The target is a DUF2470 domain-containing protein from Longimonas sp.

Target sequence: MSFTSAAPRIINHMNEDHADALRLYVRAFSDAVPNGPVRMTGINADTMTLHLASSDTTVRIPFDPPLESADDAHMRLVQMVQEARATLDEQSTSPS

Starting nanobody, numbered sequentially along its chain: QVQLVESGGGLVQPGRSLRLSCAASGYTISNATMAWYRQAPGKQRELVASIDSENWTAYADSVKGRFTISRDNGKNTVYLQMNSLKPEDTAVYYCNVVYENYWGQGTQVTVSS

Modelled complex:
């Protein structure tokens, strides 16, 4: 299945069921701070594209290595949420 | 409270099969993305297989064609069928509710002569 055919399904699934994960990806893999809803607006072999509603900005997060197929996207998104959690644990600070 | 309880691990000879089960309580898995991870001694935990709420499955290259993830929403249970087991499959296998970050205690699988 091509990415063109699969991308709408992946986008809808992440937006409907896993919006909290999208916020984690932004926090862990970009310099942006998501102060509101985050929606996936694009995905291809090289990047996922996330829209931050509060700042009306777009964040592109690369897949490294690039995805080989649309089936790999599910596996990679699962891997990346755990990577995001580990990264954020290492970088967390207590506000004072 | 959420619990995931893995079962079905054990000691088996190379080439044999095992079926792991992960029974969830306190959480309904029907809309969840579920995964199996494994961790061998001295190695990092690695993702083995995942299945989403619409039964789209994905596998690590090392297990493709040999392992099958499935779910039974009526029993609130996820399975990992492990065929053609190799010594390299020896690990503790963990069930995970991916995006909610719930984990089971793990079940040991040992593949040895």
């Amino acid at each position: 299945m091509s990415f063109t055919s699969a991308a709408p399904r992946i986008i809808n699934h992440m937006n409907e069921d896993h919006a909290d994960a999208l916020r984690l990806y932004v926090r862990a893999f970009s310099d942006a701070v998501p102060n509101g809803p985050v929606r996936m607006t694009g995905i291809n072999a090289d990047t996922m594209t996330l829209h931050l509603a509060s700042s009306d900005t777009t964040v592109r997060i690369p897949f490294d290595p690039p995805l080989e197929s649309a089936d790999d996207a599910h596996m990679r998104l699962v891997q990346m949420v755990q990577e995001a959690r580990a990264t954020l644990d290492e970088q967390s600070t207590s506000p004072s | 409270q959420v619990q995931l309880v893995e079962s079905g691990g054990g000691l088996v000879q190379p080439g044999r099969s095992l079926r792991l089960s992960c029974a969830a309580s306190g959480y309904t898995i029907s809309n969840a993305t579920m995964a199996w991870y494994r961790q061998a001694p001295g190695k990092q935990r690695e993702l083995v297989a995942s299945i989403d709420s619409e039964n789209w499955t994905a596998y690590a290259d090392s297990v493709k064609g040999r392992f099958t993830i499935s779910r039974d929403n009526g029993k609130n249970t996820v399975y990992l069928q492990m065929n053609s087991l190799k010594p390299e499959d020896t690990a503790v296998y963990y069930c995970n509710v991916v995006y909610e970050n719930y984990w089971g205690q793990g079940t040991q699988v040992t593949v040895s002569s």

All structures and binding outcomes described here come from computation, and none has been measured.

## Round 1: Asn101Tyr

With Asn101Tyr in the binder's CDR3, predicted binding is much weaker than for the starting design. Asn101 hydrogen-bonds to the target's Gln82 and rests against its Arg85. With tyrosine, the binder cannot be placed reliably on the target. The ring may be too bulky for a spot that suits a short amide.

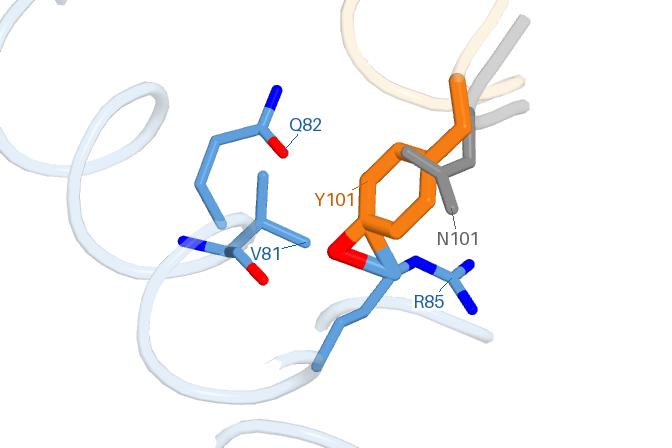
Asn101Tyr beside the target's Val81, Gln82 and Arg85, with the old side chain in gray, the new one in orange and target residues in blue. Dashes in these pictures mark polar contacts in a single prediction; the text counts only contacts that most of the models share.

## Round 2: Ala32Ser/Thr33Ala/Asn101Lys

Ala32Ser/Thr33Ala/Asn101Lys is predicted to destabilize the complex severely. In CDR1, Ala32 has no consistent target contact, while Thr33 grazes the target's His13, His18 and Val78. Lysine also replaces the amide that bonds to target Gln82. No reliable binding arrangement emerges, and the loss cannot be assigned to one edit.

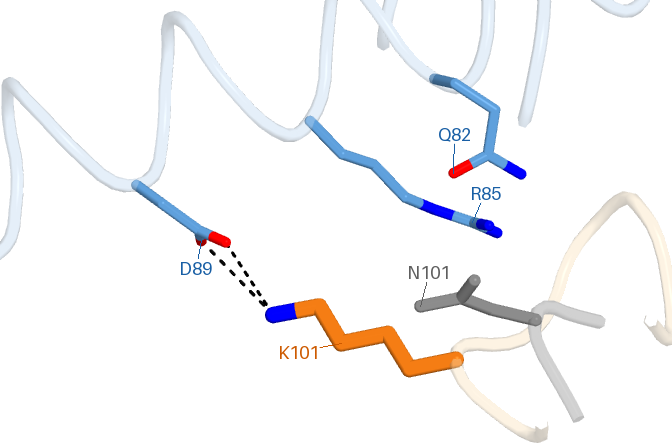
Asn101Lys with the target's Gln82, Arg85 and Asp89.

## Round 3: Ser50Met/Trp56His/Asn101Tyr

Predicted affinity falls sharply with Ser50Met/Trp56His/Asn101Tyr. In CDR2, Ser50 lightly touches the target's Met75 and Val78. Trp56 lies against the target's Met1, Arg9, Asp71 and His74 and hydrogen-bonds to Asp71. The edited binder's position is uncertain, but Asn101Tyr does that alone, so this round says little about the other two edits.

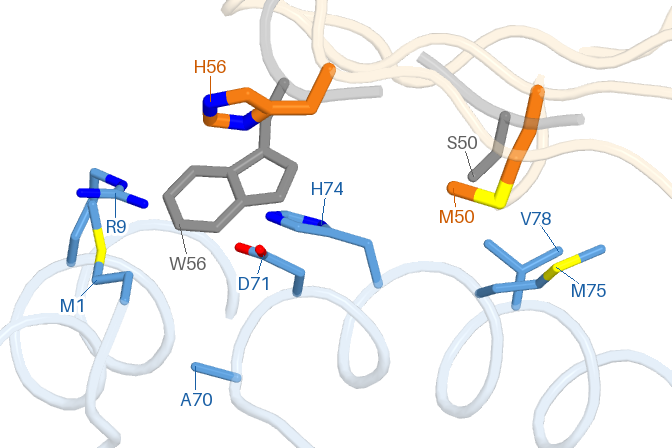
Trp56His and Ser50Met among target residues including Arg9, Asp71, His74 and Met75.

## Round 4: Val98Ile

Val98Ile makes the modelled interface deteriorate greatly. The binder's Val98 sits against target Val78, and its backbone hydrogen-bonds to target Arg85. Isoleucine is just one carbon larger, yet it leaves no dependable model of the complex. The fit against this target helix may be too close for extra volume.

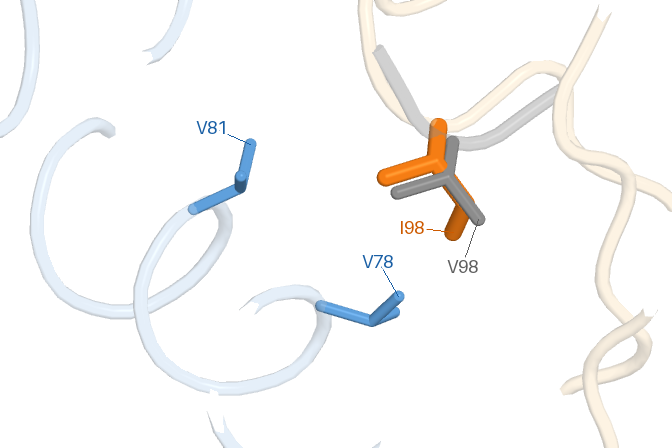
Val98Ile next to the target's Val78 and Val81.

## Round 5: Asn101Lys

On its own, Asn101Lys lowers predicted affinity. Lysine reaches the target's Asp89 and forms a salt bridge, but gives up asparagine's contacts with Gln82 and Arg85. An exposed ion pair on a flexible side chain is often worth little, and here it apparently cannot repay the loss. The milder drop suggests that the CDR1 edits add to the damage in round 2.

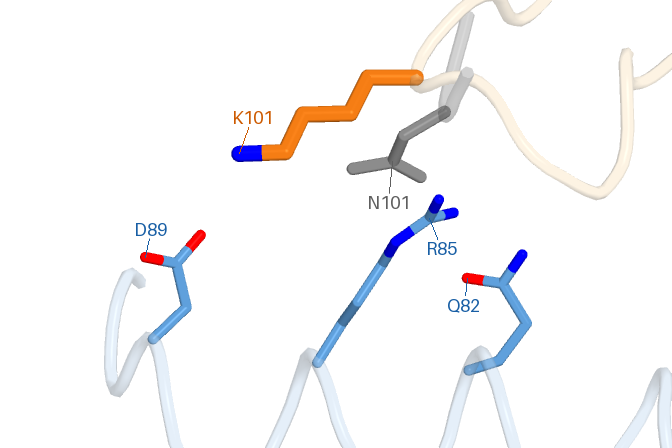
Asn101Lys alongside the target's Gln82, Arg85 and Asp89.

## Round 6: Met34Val/Asn55Asp/Tyr59Leu

Predicted binding is stronger with Met34Val/Asn55Asp/Tyr59Leu. Binder positions 34 and 55 make no consistent target contact before or after, and Leu59 brushes target Met75 just as tyrosine does. The contacts do not explain the gain, though an indirect effect on loop shape or charge is possible. All three edits are carried forward in what is now the best design so far.

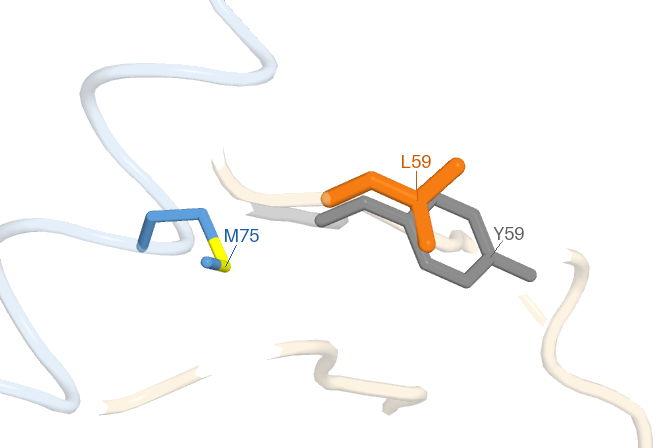
Tyr59Leu near the target's Met75.

## Round 7: Leu59Val/Asn96Trp/Asn101Glu

Against the best design so far, Leu59Val/Asn96Trp/Asn101Glu brings a large fall in predicted affinity. Val59 keeps the light touch on target Met75. Trp96 presses against target Gln82, which Asn96 only grazes, and Glu101 turns a hydrogen bond with target Arg85 into a salt bridge. Elsewhere, the binder's Tyr37 gains a hydrogen bond to Gln82, while its Asp61 comes near the target's acidic Glu68 and Asp72. Repulsion or crowding may outweigh the new contacts, but no single edit can be blamed.

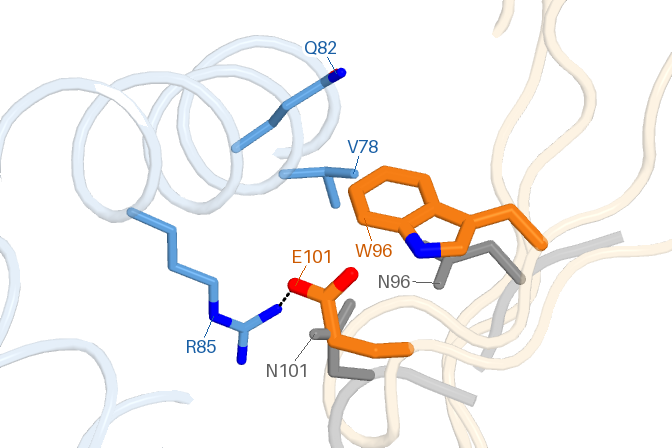
Asn101Glu and Asn96Trp facing the target's Val78, Gln82 and Arg85.

## Round 8: Asn101Pro

Asn101Pro is predicted to destabilize the complex. Asn101 lies against target Arg85 and hydrogen-bonds to it, whereas proline hardly reaches it. New hydrogen bonds appear from binder Thr33 to target His18, from Ser53 to target Asp17 and from the Glu100 backbone to Arg85. They seem not to compensate for trading a polar side chain for a ring that restricts the backbone.

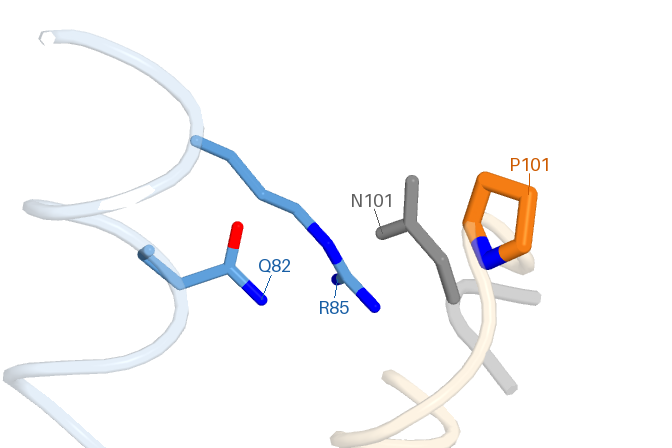
Asn101Pro beside the target's Gln82 and Arg85.

## Round 9: Ser53Pro

The modelled interface deteriorates with Ser53Pro. The binder's Ser53 skims the target's His13 and Asp17, while proline settles more firmly against His13 alone. Proline has neither a hydroxyl nor a backbone NH to offer this polar patch, and it may strain the CDR2 turn.

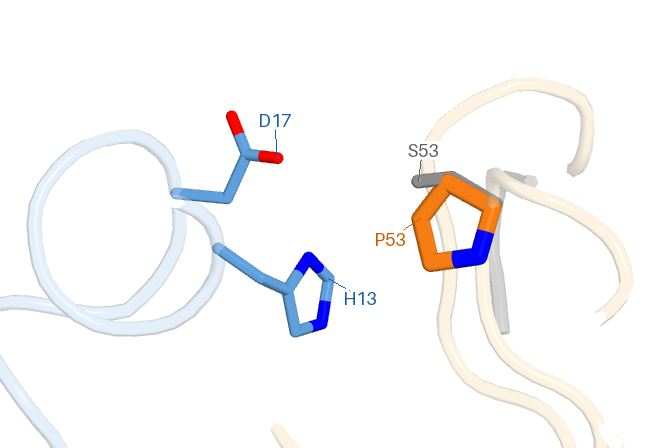
Ser53Pro with the target's His13 and Asp17.

## Round 10: Ala35Val

With Ala35Val, predicted binding is far weaker. The binder's Ala35 only just meets target Val78, and adding two methyl groups leaves the binder without a reliable placement. As in round 4, enlarging a side chain next to Val78 is costly. A light contact evidently need not mean spare room.

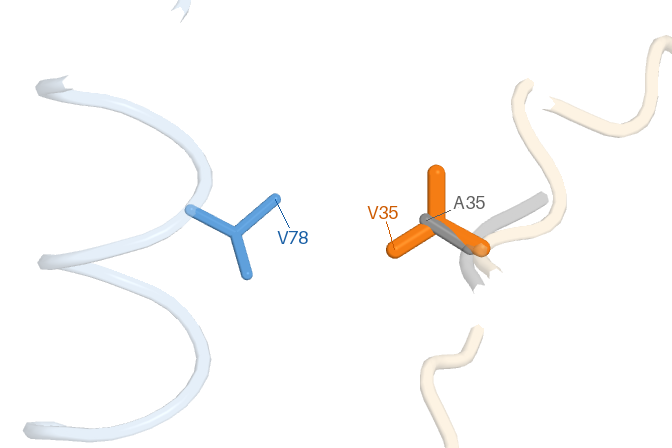
Ala35Val opposite the target's Val78.

## Round 11: Thr57Ala

Predicted affinity rises with Thr57Ala. The binder's Thr57 grazes the target's Asp71 and His74, and alanine grazes only Asp71. Binder Asp61 also comes close to target Glu68, a normally unfavorable pairing, so the contacts do not account for the gain. Perhaps the smaller residue helps its neighbors Trp56 and Ala58 settle. Ala57 joins the best design so far.

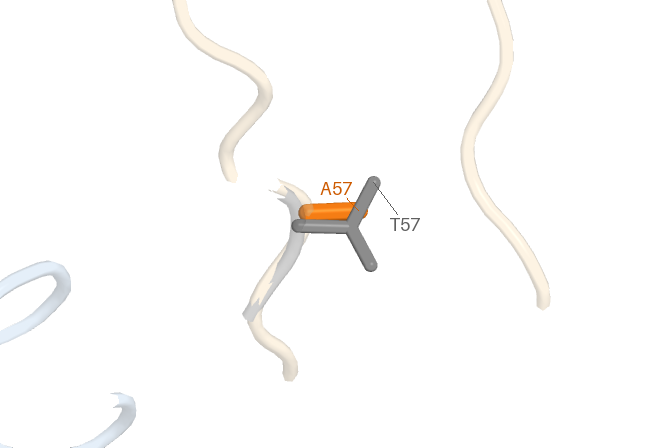
Thr57Ala, with no target residue near enough to be drawn.

## Round 12: Leu59Tyr

Leu59Tyr, which restores the starting residue, leaves predicted binding essentially unchanged. Both side chains make only glancing contact with target Met75. This suggests that the gain in round 6 owes more to Met34Val, Asn55Asp or both, although the background now includes Ala57. The best design so far keeps Leu59.

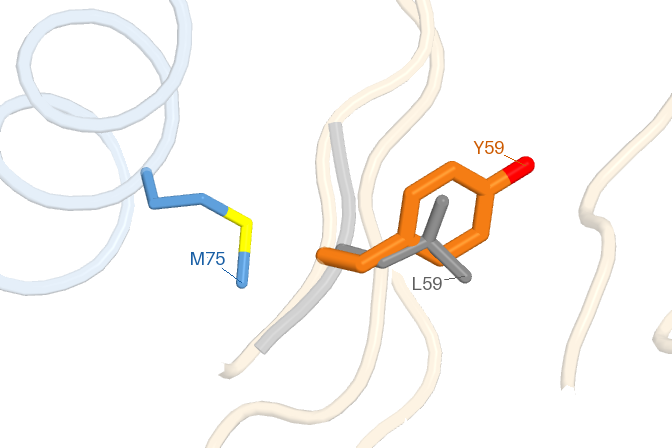
Leu59Tyr near the target's Met75.

## Round 13: Ala57Thr/Tyr99Ile/Asn101Lys

Ala57Thr/Tyr99Ile/Asn101Lys is predicted to destabilize the complex greatly. Thr57 grazes target His74 instead of Asp71. Ile99 keeps tyrosine's contacts with the target's Ala21, Val81 and Arg85, but exchanges Met14 and His18 for Asp20. Lys101 stays against Arg85 and pairs with target Asp89.

CDR2 appears to shift as well. Binder Glu54 loses its salt bridge to target Arg9, and Trp56 loses contact with target Arg9 and Ala70. Binder Asp52 and Ser53 gain hydrogen bonds to target His13 and Asp17 respectively, but Asp52 now sits near the like-charged Asp17. Thr57 and Lys101 are each disfavored in earlier comparisons, so the effect of Ile99 remains unknown.

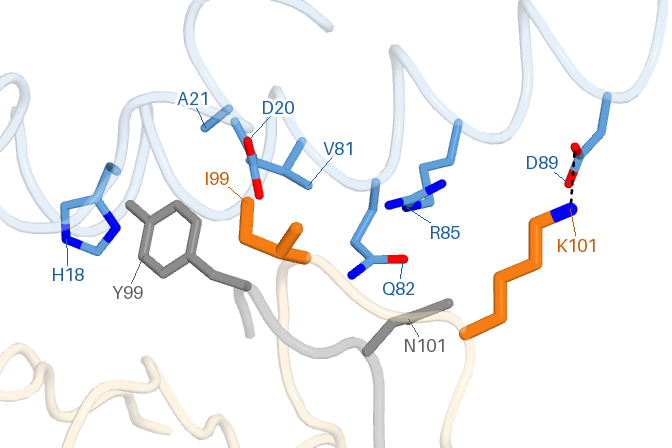
Tyr99Ile and Asn101Lys among target residues including His18, Asp20, Val81, Arg85 and Asp89.

## Round 14: Trp56His

Trp56His alone makes predicted binding much weaker. In the best design so far, Trp56 nestles against the target's Arg9, Ile10, Ala70 and His74, hydrogen-bonding to Asp71 and, through its backbone, to His74. Histidine retains only faint contact with Arg9 and His74. Binder Glu54 also loses its salt bridge to Arg9, and Ala58 comes away from Asp71 and His74. The large indole probably anchors the whole loop, a job the smaller ring cannot do.

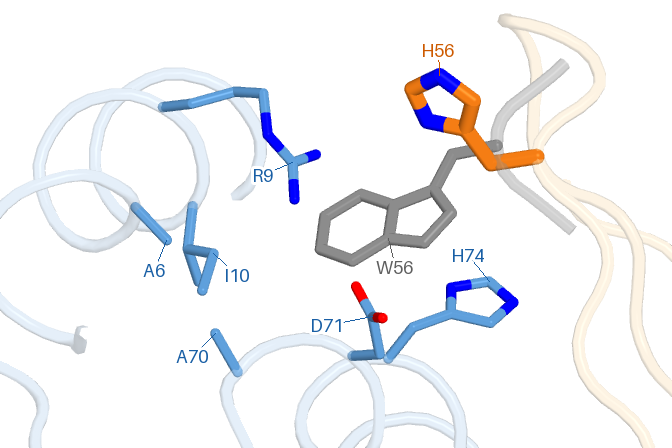
Trp56His surrounded by target residues including Arg9, Ile10, Ala70, Asp71 and His74.

## Round 15: Asn101Thr

Predicted affinity falls with Asn101Thr. Asn101 rests against target Arg85, whereas threonine has no lasting target contact, although the backbone of binder Glu100 gains a hydrogen bond to Arg85. Being small and polar seems insufficient here, and asparagine's shape and reach probably matter too.

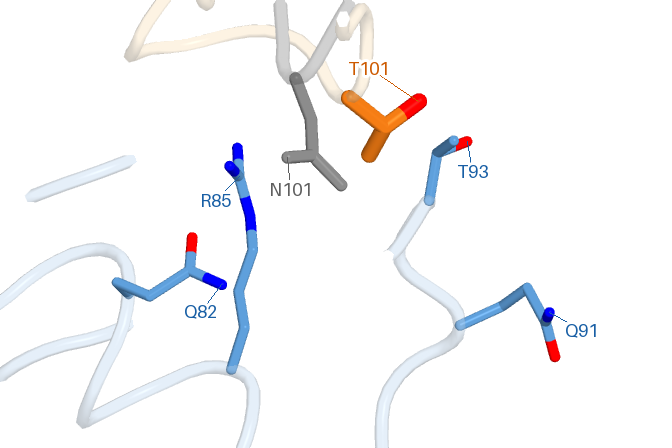
Asn101Thr with the target's Gln82, Arg85, Gln91 and Thr93.

## Round 16: Tyr99Arg

The modelled interface improves with Tyr99Arg. Tyrosine lies against the target's Met14, His18, Ala21 and Val81. Arginine gives up those contacts and hydrogen-bonds to the backbone of target Asp17, while the binder's backbone bond to Arg85 persists. Binder Ser53 also gains a hydrogen bond to Asp17, and Val98 loses its close contact with target Val78. A flexible, positive side chain may suit the surroundings of the acidic Asp17 better than a ring does. Arg99 is carried into the best design so far.

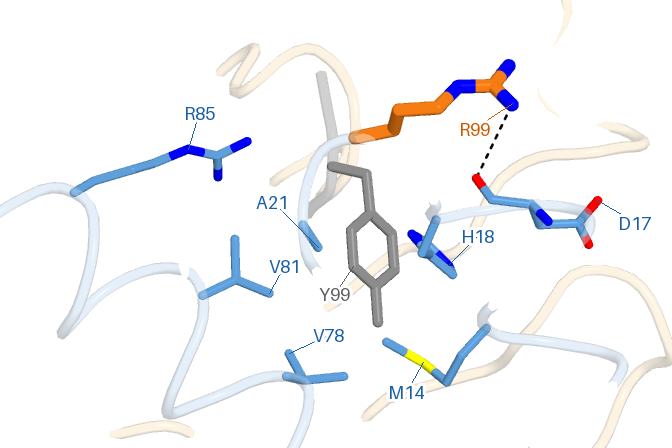
Tyr99Arg among target residues including Met14, Asp17, His18, Val81 and Arg85.

## Round 17: Asn96Tyr

With Asn96Tyr, predicted binding is weaker. Tyrosine keeps Asn96's hydrogen bond to target Gln82 and adds one to target Arg85, but the binder's Asn101 loses its bonds to both. The larger residue seems to gain at its neighbor's expense, which shows why an edit has to be judged across the whole interface.

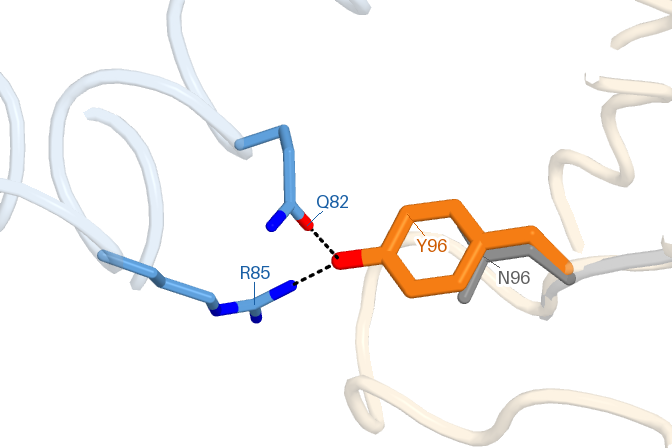
Asn96Tyr beside the target's Gln82 and Arg85.

## Round 18: Arg99Lys

After Arg99Lys, predicted affinity is about the same. Lysine keeps the binder's backbone hydrogen bond to target Arg85 but lacks the bond to the backbone of target Asp17. That bond is therefore unlikely to explain round 16 by itself, and the shared positive charge or flexibility is a better candidate. Arg99 stays.

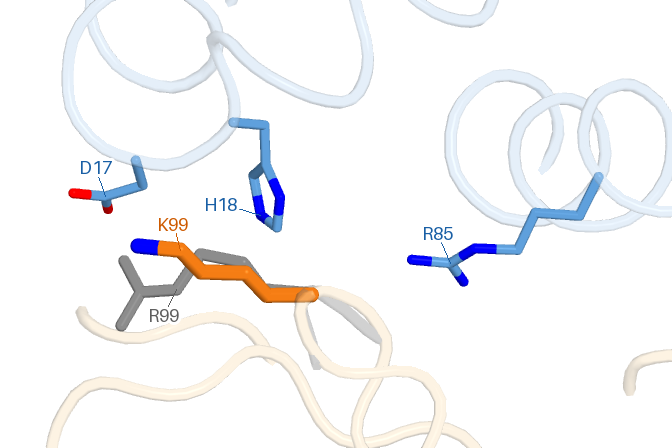
Arg99Lys with the target's Asp17, His18 and Arg85.

## The best design and what the target favors

The best design overall comes from round 16 and carries Met34Val/Asn55Asp/Thr57Ala/Tyr59Leu/Tyr99Arg. Its interface is modelled with confidence, and its predicted binding is much stronger than that of the starting design.

Final sequence: QVQLVESGGGLVQPGRSLRLSCAASGYTISNATVAWYRQAPGKQRELVASIDSEDWAALADSVKGRFTISRDNGKNTVYLQMNSLKPEDTAVYYCNVVRENYWGQGTQVTVSS

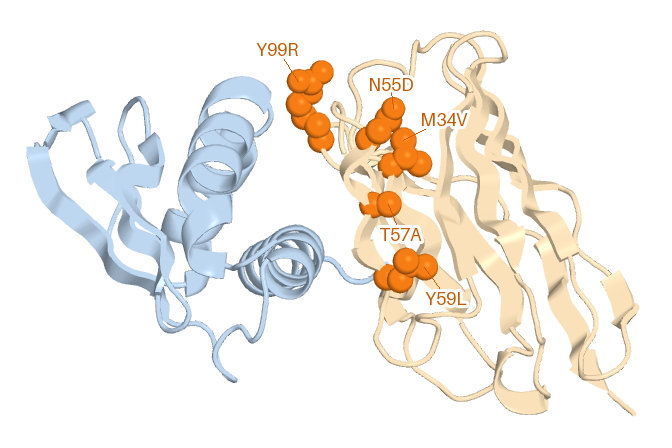
The whole final complex, with the target in pale blue, the binder in pale orange and the side chains that differ from the start as orange spheres.

The predictions favor a binder that holds this largely helical surface with both CDR2 and CDR3. In CDR2, they favor the large aromatic Trp56 against the target's Arg9, Ile10, Ala70, Asp71 and His74, with alanine preferred to threonine at 57. Serine is preferred to proline at 53, where it bonds to target Asp17.

Several other binder residues contribute contacts without having been tested singly. The acidic Asp52 and Glu54 pair with target Arg9, while Thr33 and Ser50 hydrogen-bond to target His18 and His74 respectively. Ala58 and the framework residue Leu47 cover target Met75, with Leu47 extending to Val78 and Gln79.

In CDR3, the predictions favor short, neutral amides at 96 and 101 to engage the target's Gln82 and Arg85. No replacement tried for Asn101 matches it. The backbones of binder residues 98 and 99 also bond to Arg85, with valine preferred at 98 and a long, positive side chain, arginine or lysine, at 99. Position 59, at the edge of the interface, accepts leucine or tyrosine.

The models argue against adding bulk at binder positions 35, 96 and 98, shrinking Trp56, or placing proline at 53 or 101. They also warn against accepting a new salt bridge or hydrogen bond when it costs the existing contacts with the target's Gln82 and Arg85.